Side-chain substitutions in a nanobody against an actinomycete release factor methyltransferase

A surface that mixes hydrophobic and charged side chains asks a binder to cover the former without stranding the latter away from water. Such a site, formed by helices and adjoining loops, lies on this target, peptide chain release factor N(5)-glutamine methyltransferase from Actinomycetes.

Target sequence: MRSTTQFPWEPVTDRLRAAGCVFAAEEAALLAEVWEIRGPAQTEALIRRRIAGEPLEQVLGWAAFLGLRVRLGSGVFVPRRRTEYLALRAIARSFETPGAQILDLCTGSGAIALAVREHVPDARLIATDSDALALEWARQNLGTDVPLYLGDLYSALPPSLLGTFDVIVANAPYVPTDSIAGMPAEARDFEPTTALDGGSDGLVIHRRILADAARWLRPGGSLLIEISAAQLGTLREAFAAAGLRPHASHDPAREATVLEGTLPGEGSAR

Starting nanobody sequence: QVQLVESGGGLVQAGGSLRLSCAASGSISDALLMGWYRQAPGKQRELVAAILLEEIIIYADSVKGRFTLSRDNAKNTVYLQMNSLKPEDTAVYYCNVLKDNQYWGQGTQVTVSS

All structures and binding outcomes here are computed, and none is measured. Numbering is sequential along each chain and follows no antibody scheme. Target residues are identified as such, and all others are the binder's. Each mutant is compared with the reference, the best design so far, initially the starting nanobody.

1. With Leu33→Thr and Leu53→Met in place, predicted binding is worse than the reference's. Leu33 in CDR1 rests on target His119, and Leu53 in CDR2 on target Tyr85 and Leu88. The mutant cannot be placed reliably, and either substitution could be responsible.

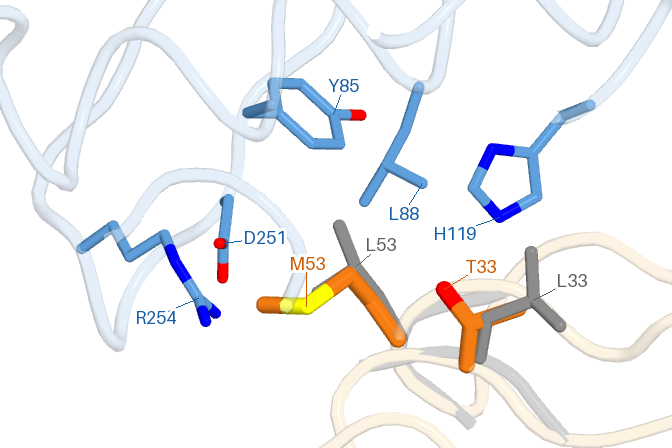
Leu33→Thr and Leu53→Met are overlaid on the reference pose, with old side chains gray, new ones orange and target residues, including Tyr85, Leu88 and His119, blue. Throughout, dashed lines are the polar contacts of just the one model drawn; a bond that most other predictions lack is treated as absent in the text.

2. Leu52→Gln moves predicted binding downward. Leu52 in CDR2 only grazes target Leu88, yet the mutant has no dependable pose. An amide may be unwelcome beside this nonpolar surface, though so slight a contact explains little.

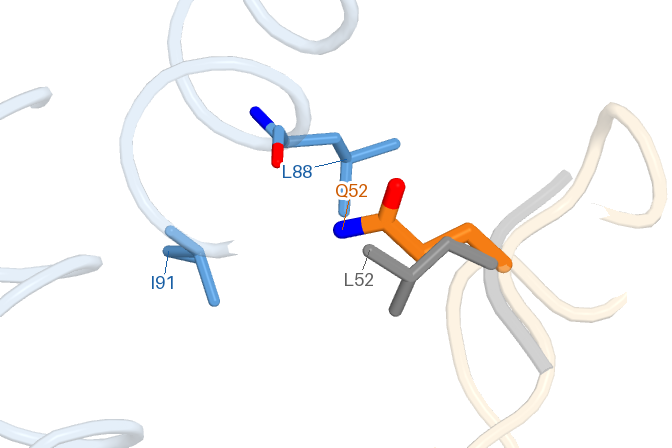
Leu52→Gln is overlaid on the reference pose near target Leu88 and Ile91.

3. The mutant with Leu32→His and Ile58→Val is a weaker predicted binder. Leu32 in CDR1 contacts target Leu66 and Arg254, while Ile58 in CDR2 contacts target Ala92 and Phe95. Both substitutions reduce hydrophobicity, but no reliable complex emerges and their effects cannot be separated.

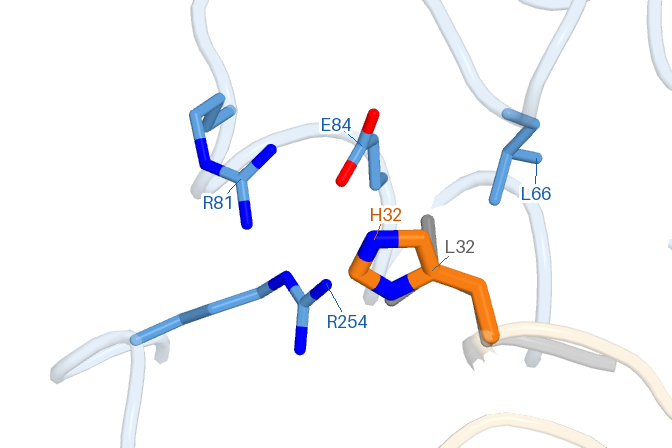
Leu32→His is overlaid on the reference pose near target Leu66, Arg81, Glu84 and Arg254.

4. With Gln102→Asn, the target is predicted to be engaged far better. Gln102 in CDR3 merely brushes target Gly67, Leu68 and His119, whereas asparagine, one methylene shorter, sits against target Gly67 and hydrogen-bonds to target Glu118. Framework Gln44 gains packing and a backbone hydrogen bond at target Pro121, and Arg45 bonds to the backbone of target Glu118. The shorter amide may let this whole edge settle into place. This mutant becomes the reference.

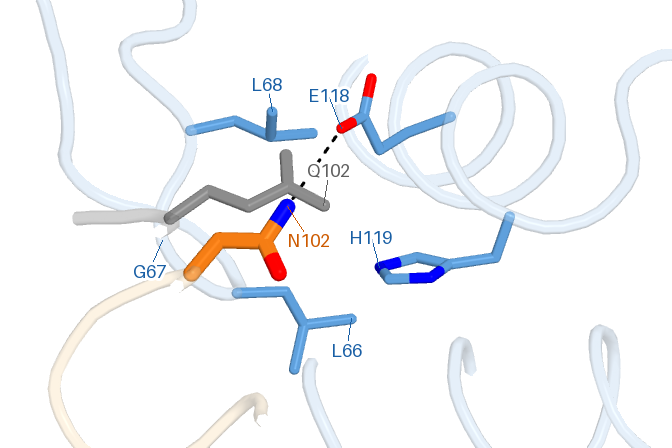
Gln102→Asn is shown with target Gly67, Leu68, Glu118 and His119.

5. Asn101→Tyr shifts predicted binding downward. Both side chains at this CDR3 position only skim target Gly67, so the contacts do not explain the decline.

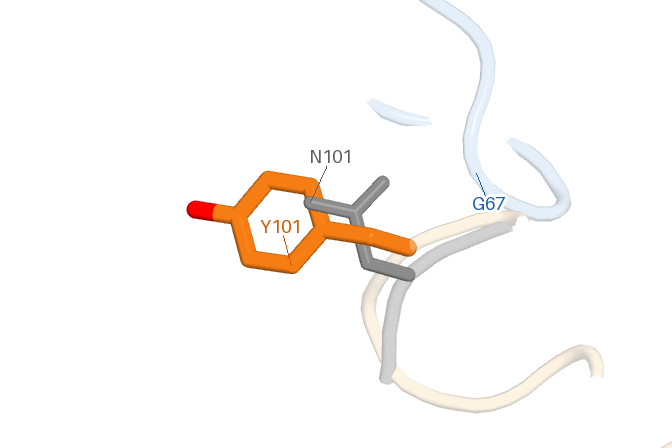
Asn101→Tyr is shown beside target Gly67.

6. The mutant with Leu52→Trp and Leu98→Thr is a far weaker predicted binder. In the current reference, Leu52 lies against target Ile91, Ala92 and Phe95, and Leu98 in CDR3 against target Leu66. No trustworthy pose remains, perhaps because the indole crowds the helix, threonine gives up nonpolar contact, or both.

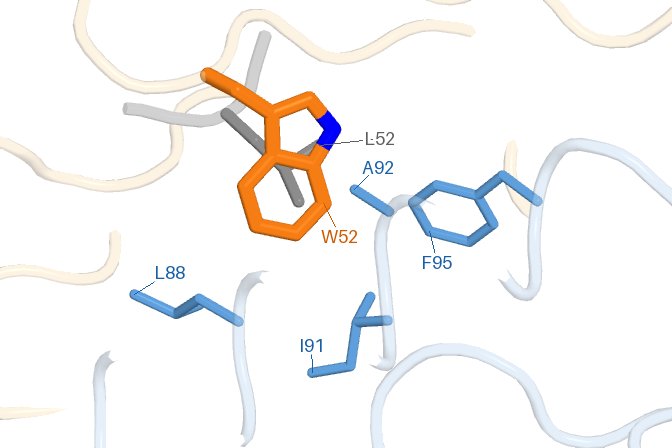
Leu52→Trp is shown with target Leu88, Ile91, Ala92 and Phe95.

7. With Leu32→Tyr and Leu53→Met, modelled engagement is worse. Tyr32 keeps leucine's current contacts with target Leu88 and Arg254 and adds hydrogen bonds to target Asp251 and Arg254. Met53 retains target Leu88 but loses target Tyr85. Elsewhere, Leu98 reaches target His119 and Gln44 loses its hydrogen bond. The gains apparently fail to offset the losses.

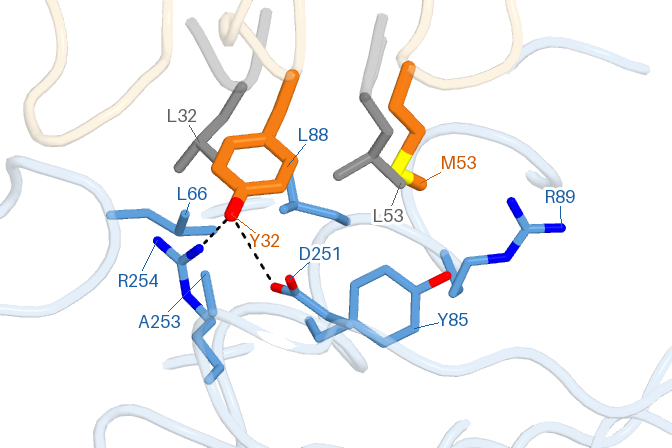
Leu32→Tyr and Leu53→Met are shown with target Tyr85, Leu88, Asp251 and Arg254.

8. Leu53→Phe lowers predicted binding. The ring trades target Tyr85 and Leu88 for target Arg89 and Ala92. Leu32, Leu98 and the Lys99 backbone gain contacts, but Leu32 leaves target Arg254, Leu33 leaves target His119, and Gln44 loses its hydrogen bond. The larger side chain seems to shift the interface.

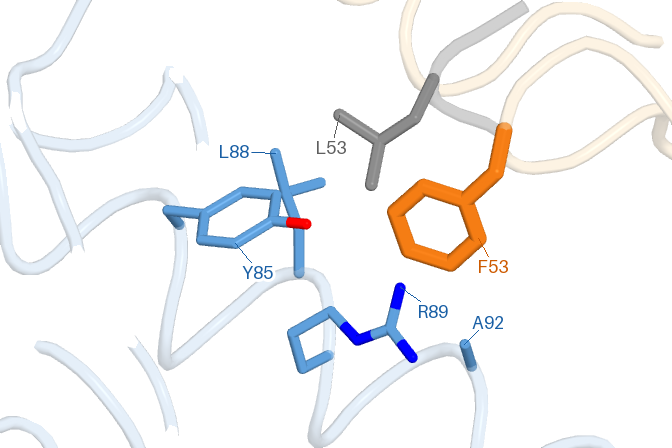
Leu53→Phe is shown with target Tyr85, Leu88, Arg89 and Ala92.

9. The Asn96→Tyr mutant is a weaker predicted binder. Asn96 in CDR3 scarcely reaches target His119, while tyrosine packs against it and forms a hydrogen bond. However, Leu33 loses that histidine, Gln44 loses its bond, and Asn102 exchanges its bond to target Glu118 for one to the target Gly67 backbone. The local gain probably costs more among its neighbours.

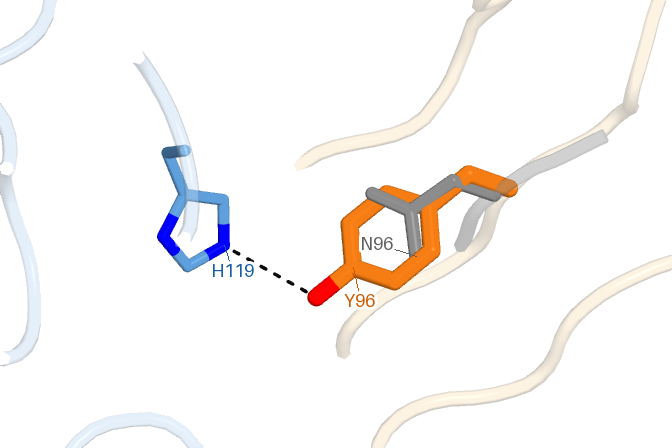
Asn96→Tyr is shown beside target His119.

10. With Asn102→Tyr, predicted engagement is far worse. Asn102 touches target Gly67 and bonds to target Glu118, whereas the mutant has no credible pose. Together with the glutamine result, this suggests that the position suits a short polar side chain.

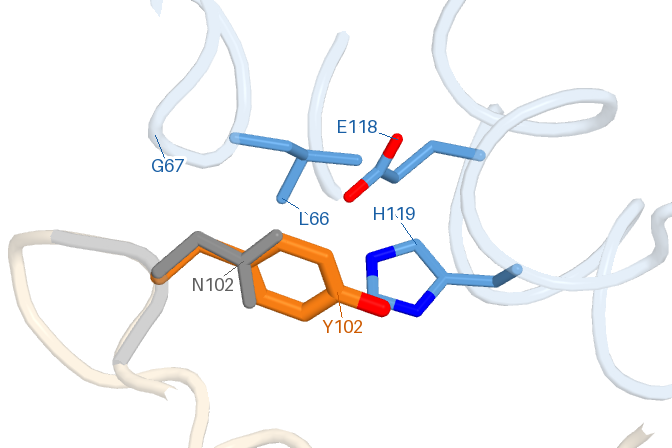
Asn102→Tyr is overlaid on the reference pose near target Gly67 and Glu118.

11. Leu32→Arg with Leu33→Gly sends predicted binding sharply downward. Arginine would put a positive charge where Leu32 meets target Leu88 and Arg254, and glycine removes the side chain covering target His119. Either could explain why the mutant cannot be positioned with confidence.

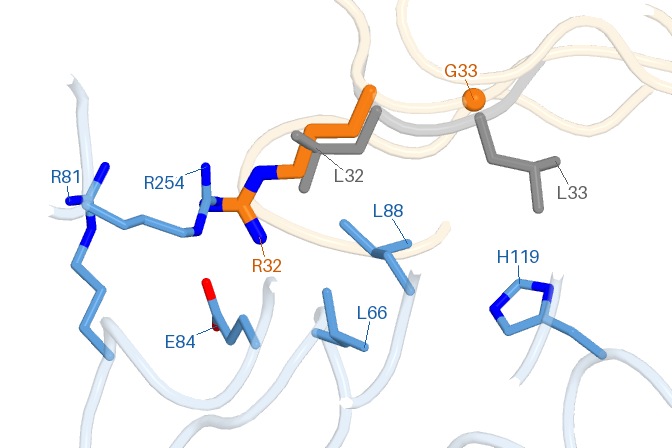
Leu32→Arg and Leu33→Gly are overlaid on the reference pose near target Leu88, His119 and Arg254.

12. The mutant with Leu32→Asp and Leu52→Ile is a far stronger predicted binder. Asp32 still touches target Leu88 and replaces packing against target Arg254 with a salt bridge. Ile52 keeps target Ala92 and Phe95 but releases target Ile91, and Ile56 gains target Ala92. Charge pairing is a plausible cause, although neither substitution is tested alone. Both are carried into the new reference.

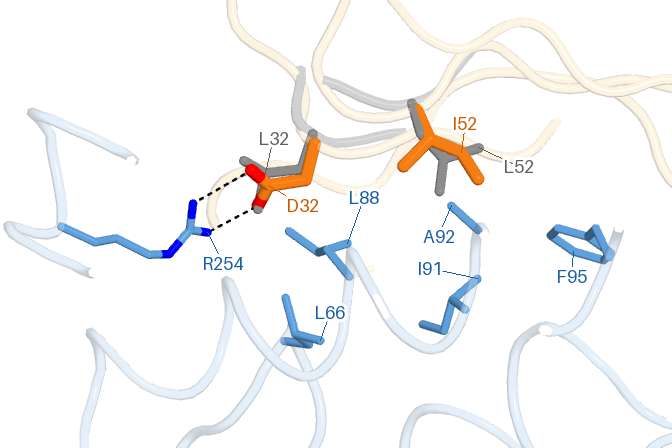
Leu32→Asp and Leu52→Ile are shown with target Leu88, Ala92, Phe95 and Arg254.

13. With Asp32→Met and Ile52→Tyr, predicted engagement is far worse. Methionine cannot form the salt bridge to target Arg254, and tyrosine may be too bulky where Ile52 meets target Ala92 and Phe95. No reliable pose is available to distinguish these explanations.

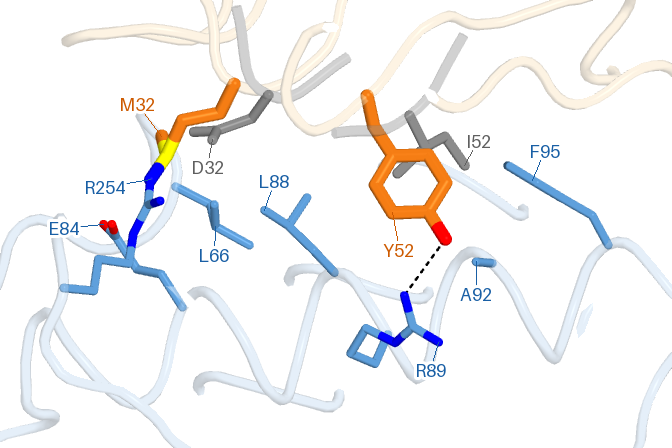
Asp32→Met and Ile52→Tyr are shown with target Leu88, Ala92, Phe95 and Arg254.

14. Asp32→Trp with Asn101→Thr lowers predicted binding steeply. Tryptophan spreads over target Leu66, Leu88 and Arg254 but forms no salt bridge, while Thr101, like asparagine, hardly meets target Gly67. Broader packing may be a poor exchange for the charge, though threonine could also contribute.

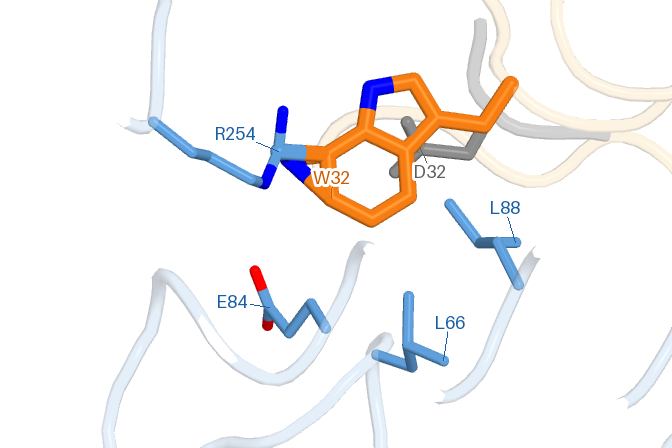
Asp32→Trp is shown with target Leu66, Glu84, Leu88 and Arg254.

15. The Asp32→Gln mutant is a far weaker predicted binder. Glutamine keeps target Leu88 but offers target Arg254 a hydrogen bond in place of the salt bridge, and Arg45 loses its bond to the target Glu118 backbone. This substitution isolates position 32 and suggests that a longer, neutral amide cannot replace the short carboxylate.

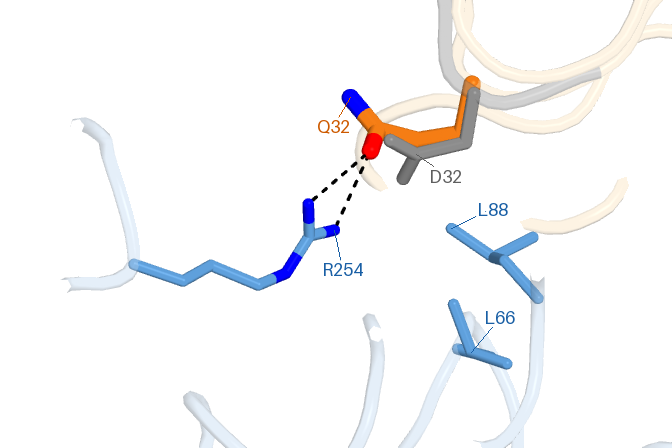
Asp32→Gln is shown with target Leu66, Leu88 and Arg254.

16. With Asp32→Tyr and Asn101→Ala, modelled engagement is far worse. Tyrosine lies against target Leu88 and Arg254 and hydrogen-bonds to the latter, while position 101 stays marginal to target Gly67. Loss of the salt bridge again fits, although alanine's share is unknown.

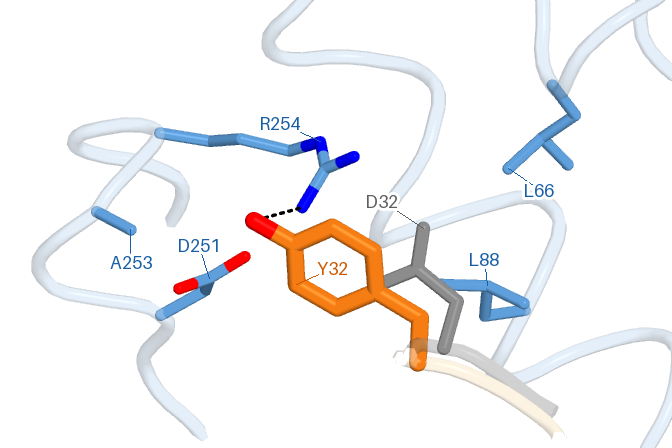
Asp32→Tyr is shown with target Leu88, Asp251 and Arg254.

17. Leu53→Pro drives predicted binding far downward. Leu53 covers target Tyr85 and Leu88, and the mutant yields no convincing complex. Proline has less reach and restricts the backbone, so it may both forfeit this packing and distort CDR2.

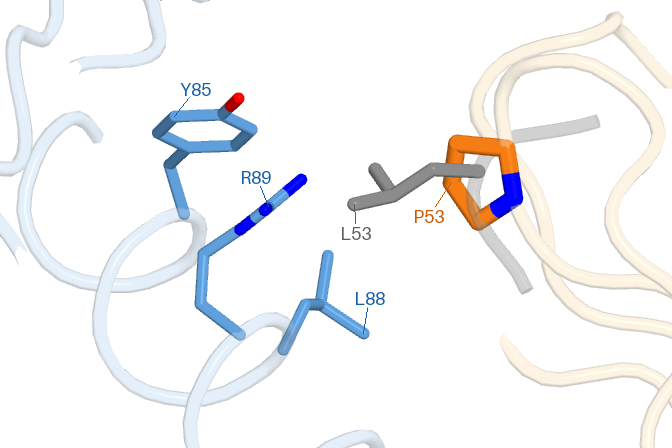
Leu53→Pro is overlaid on the reference pose near target Tyr85, Leu88 and Arg89.

The best design overall is mutant 12, which carries Leu32→Asp, Leu52→Ile and Gln102→Asn. It is predicted to bind far better than the starting nanobody, and its interface is modelled with confidence.

Final sequence: QVQLVESGGGLVQAGGSLRLSCAASGSISDADLMGWYRQAPGKQRELVAAIILEEIIIYADSVKGRFTLSRDNAKNTVYLQMNSLKPEDTAVYYCNVLKDNNYWGQGTQVTVSS

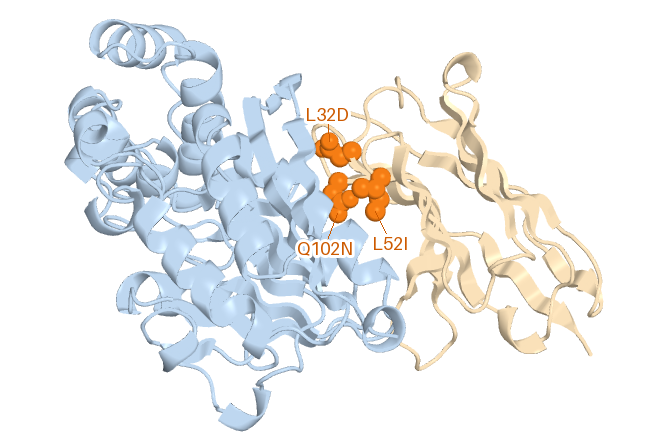
The final complex is shown with the target pale blue, the binder pale orange and side chains that differ from the start as orange spheres.

Against this target, the predictions favor aliphatic packing supported by short polar side chains. Position 32 does best as aspartate, paired with target Arg254, and position 102 as asparagine, bonded to target Glu118. The framework extends the polar network, with Arg45 and Trp104 bonding to target Glu118, Tyr37 to target His119 and Gln44 to target Pro121.

For packing, they favor Leu53 on target Tyr85 and Leu88, and the cluster of Leu47, Ile52, Ile56 and Ile58 over target Ala92 and Phe95. Leu33 on target His119 and Leu98 on target Leu66 complete the surface, although each is only ever changed alongside another residue.

The predictions disfavor removing the charge at 32, glutamine at 52, phenylalanine or proline at 53, and tyrosine at 96, 101 or 102. Aromatics at 52 also fare poorly, though only double mutants test them. A larger side chain that adds a hydrogen bond can still weaken predicted binding, so its effect on neighbouring contacts deserves equal attention.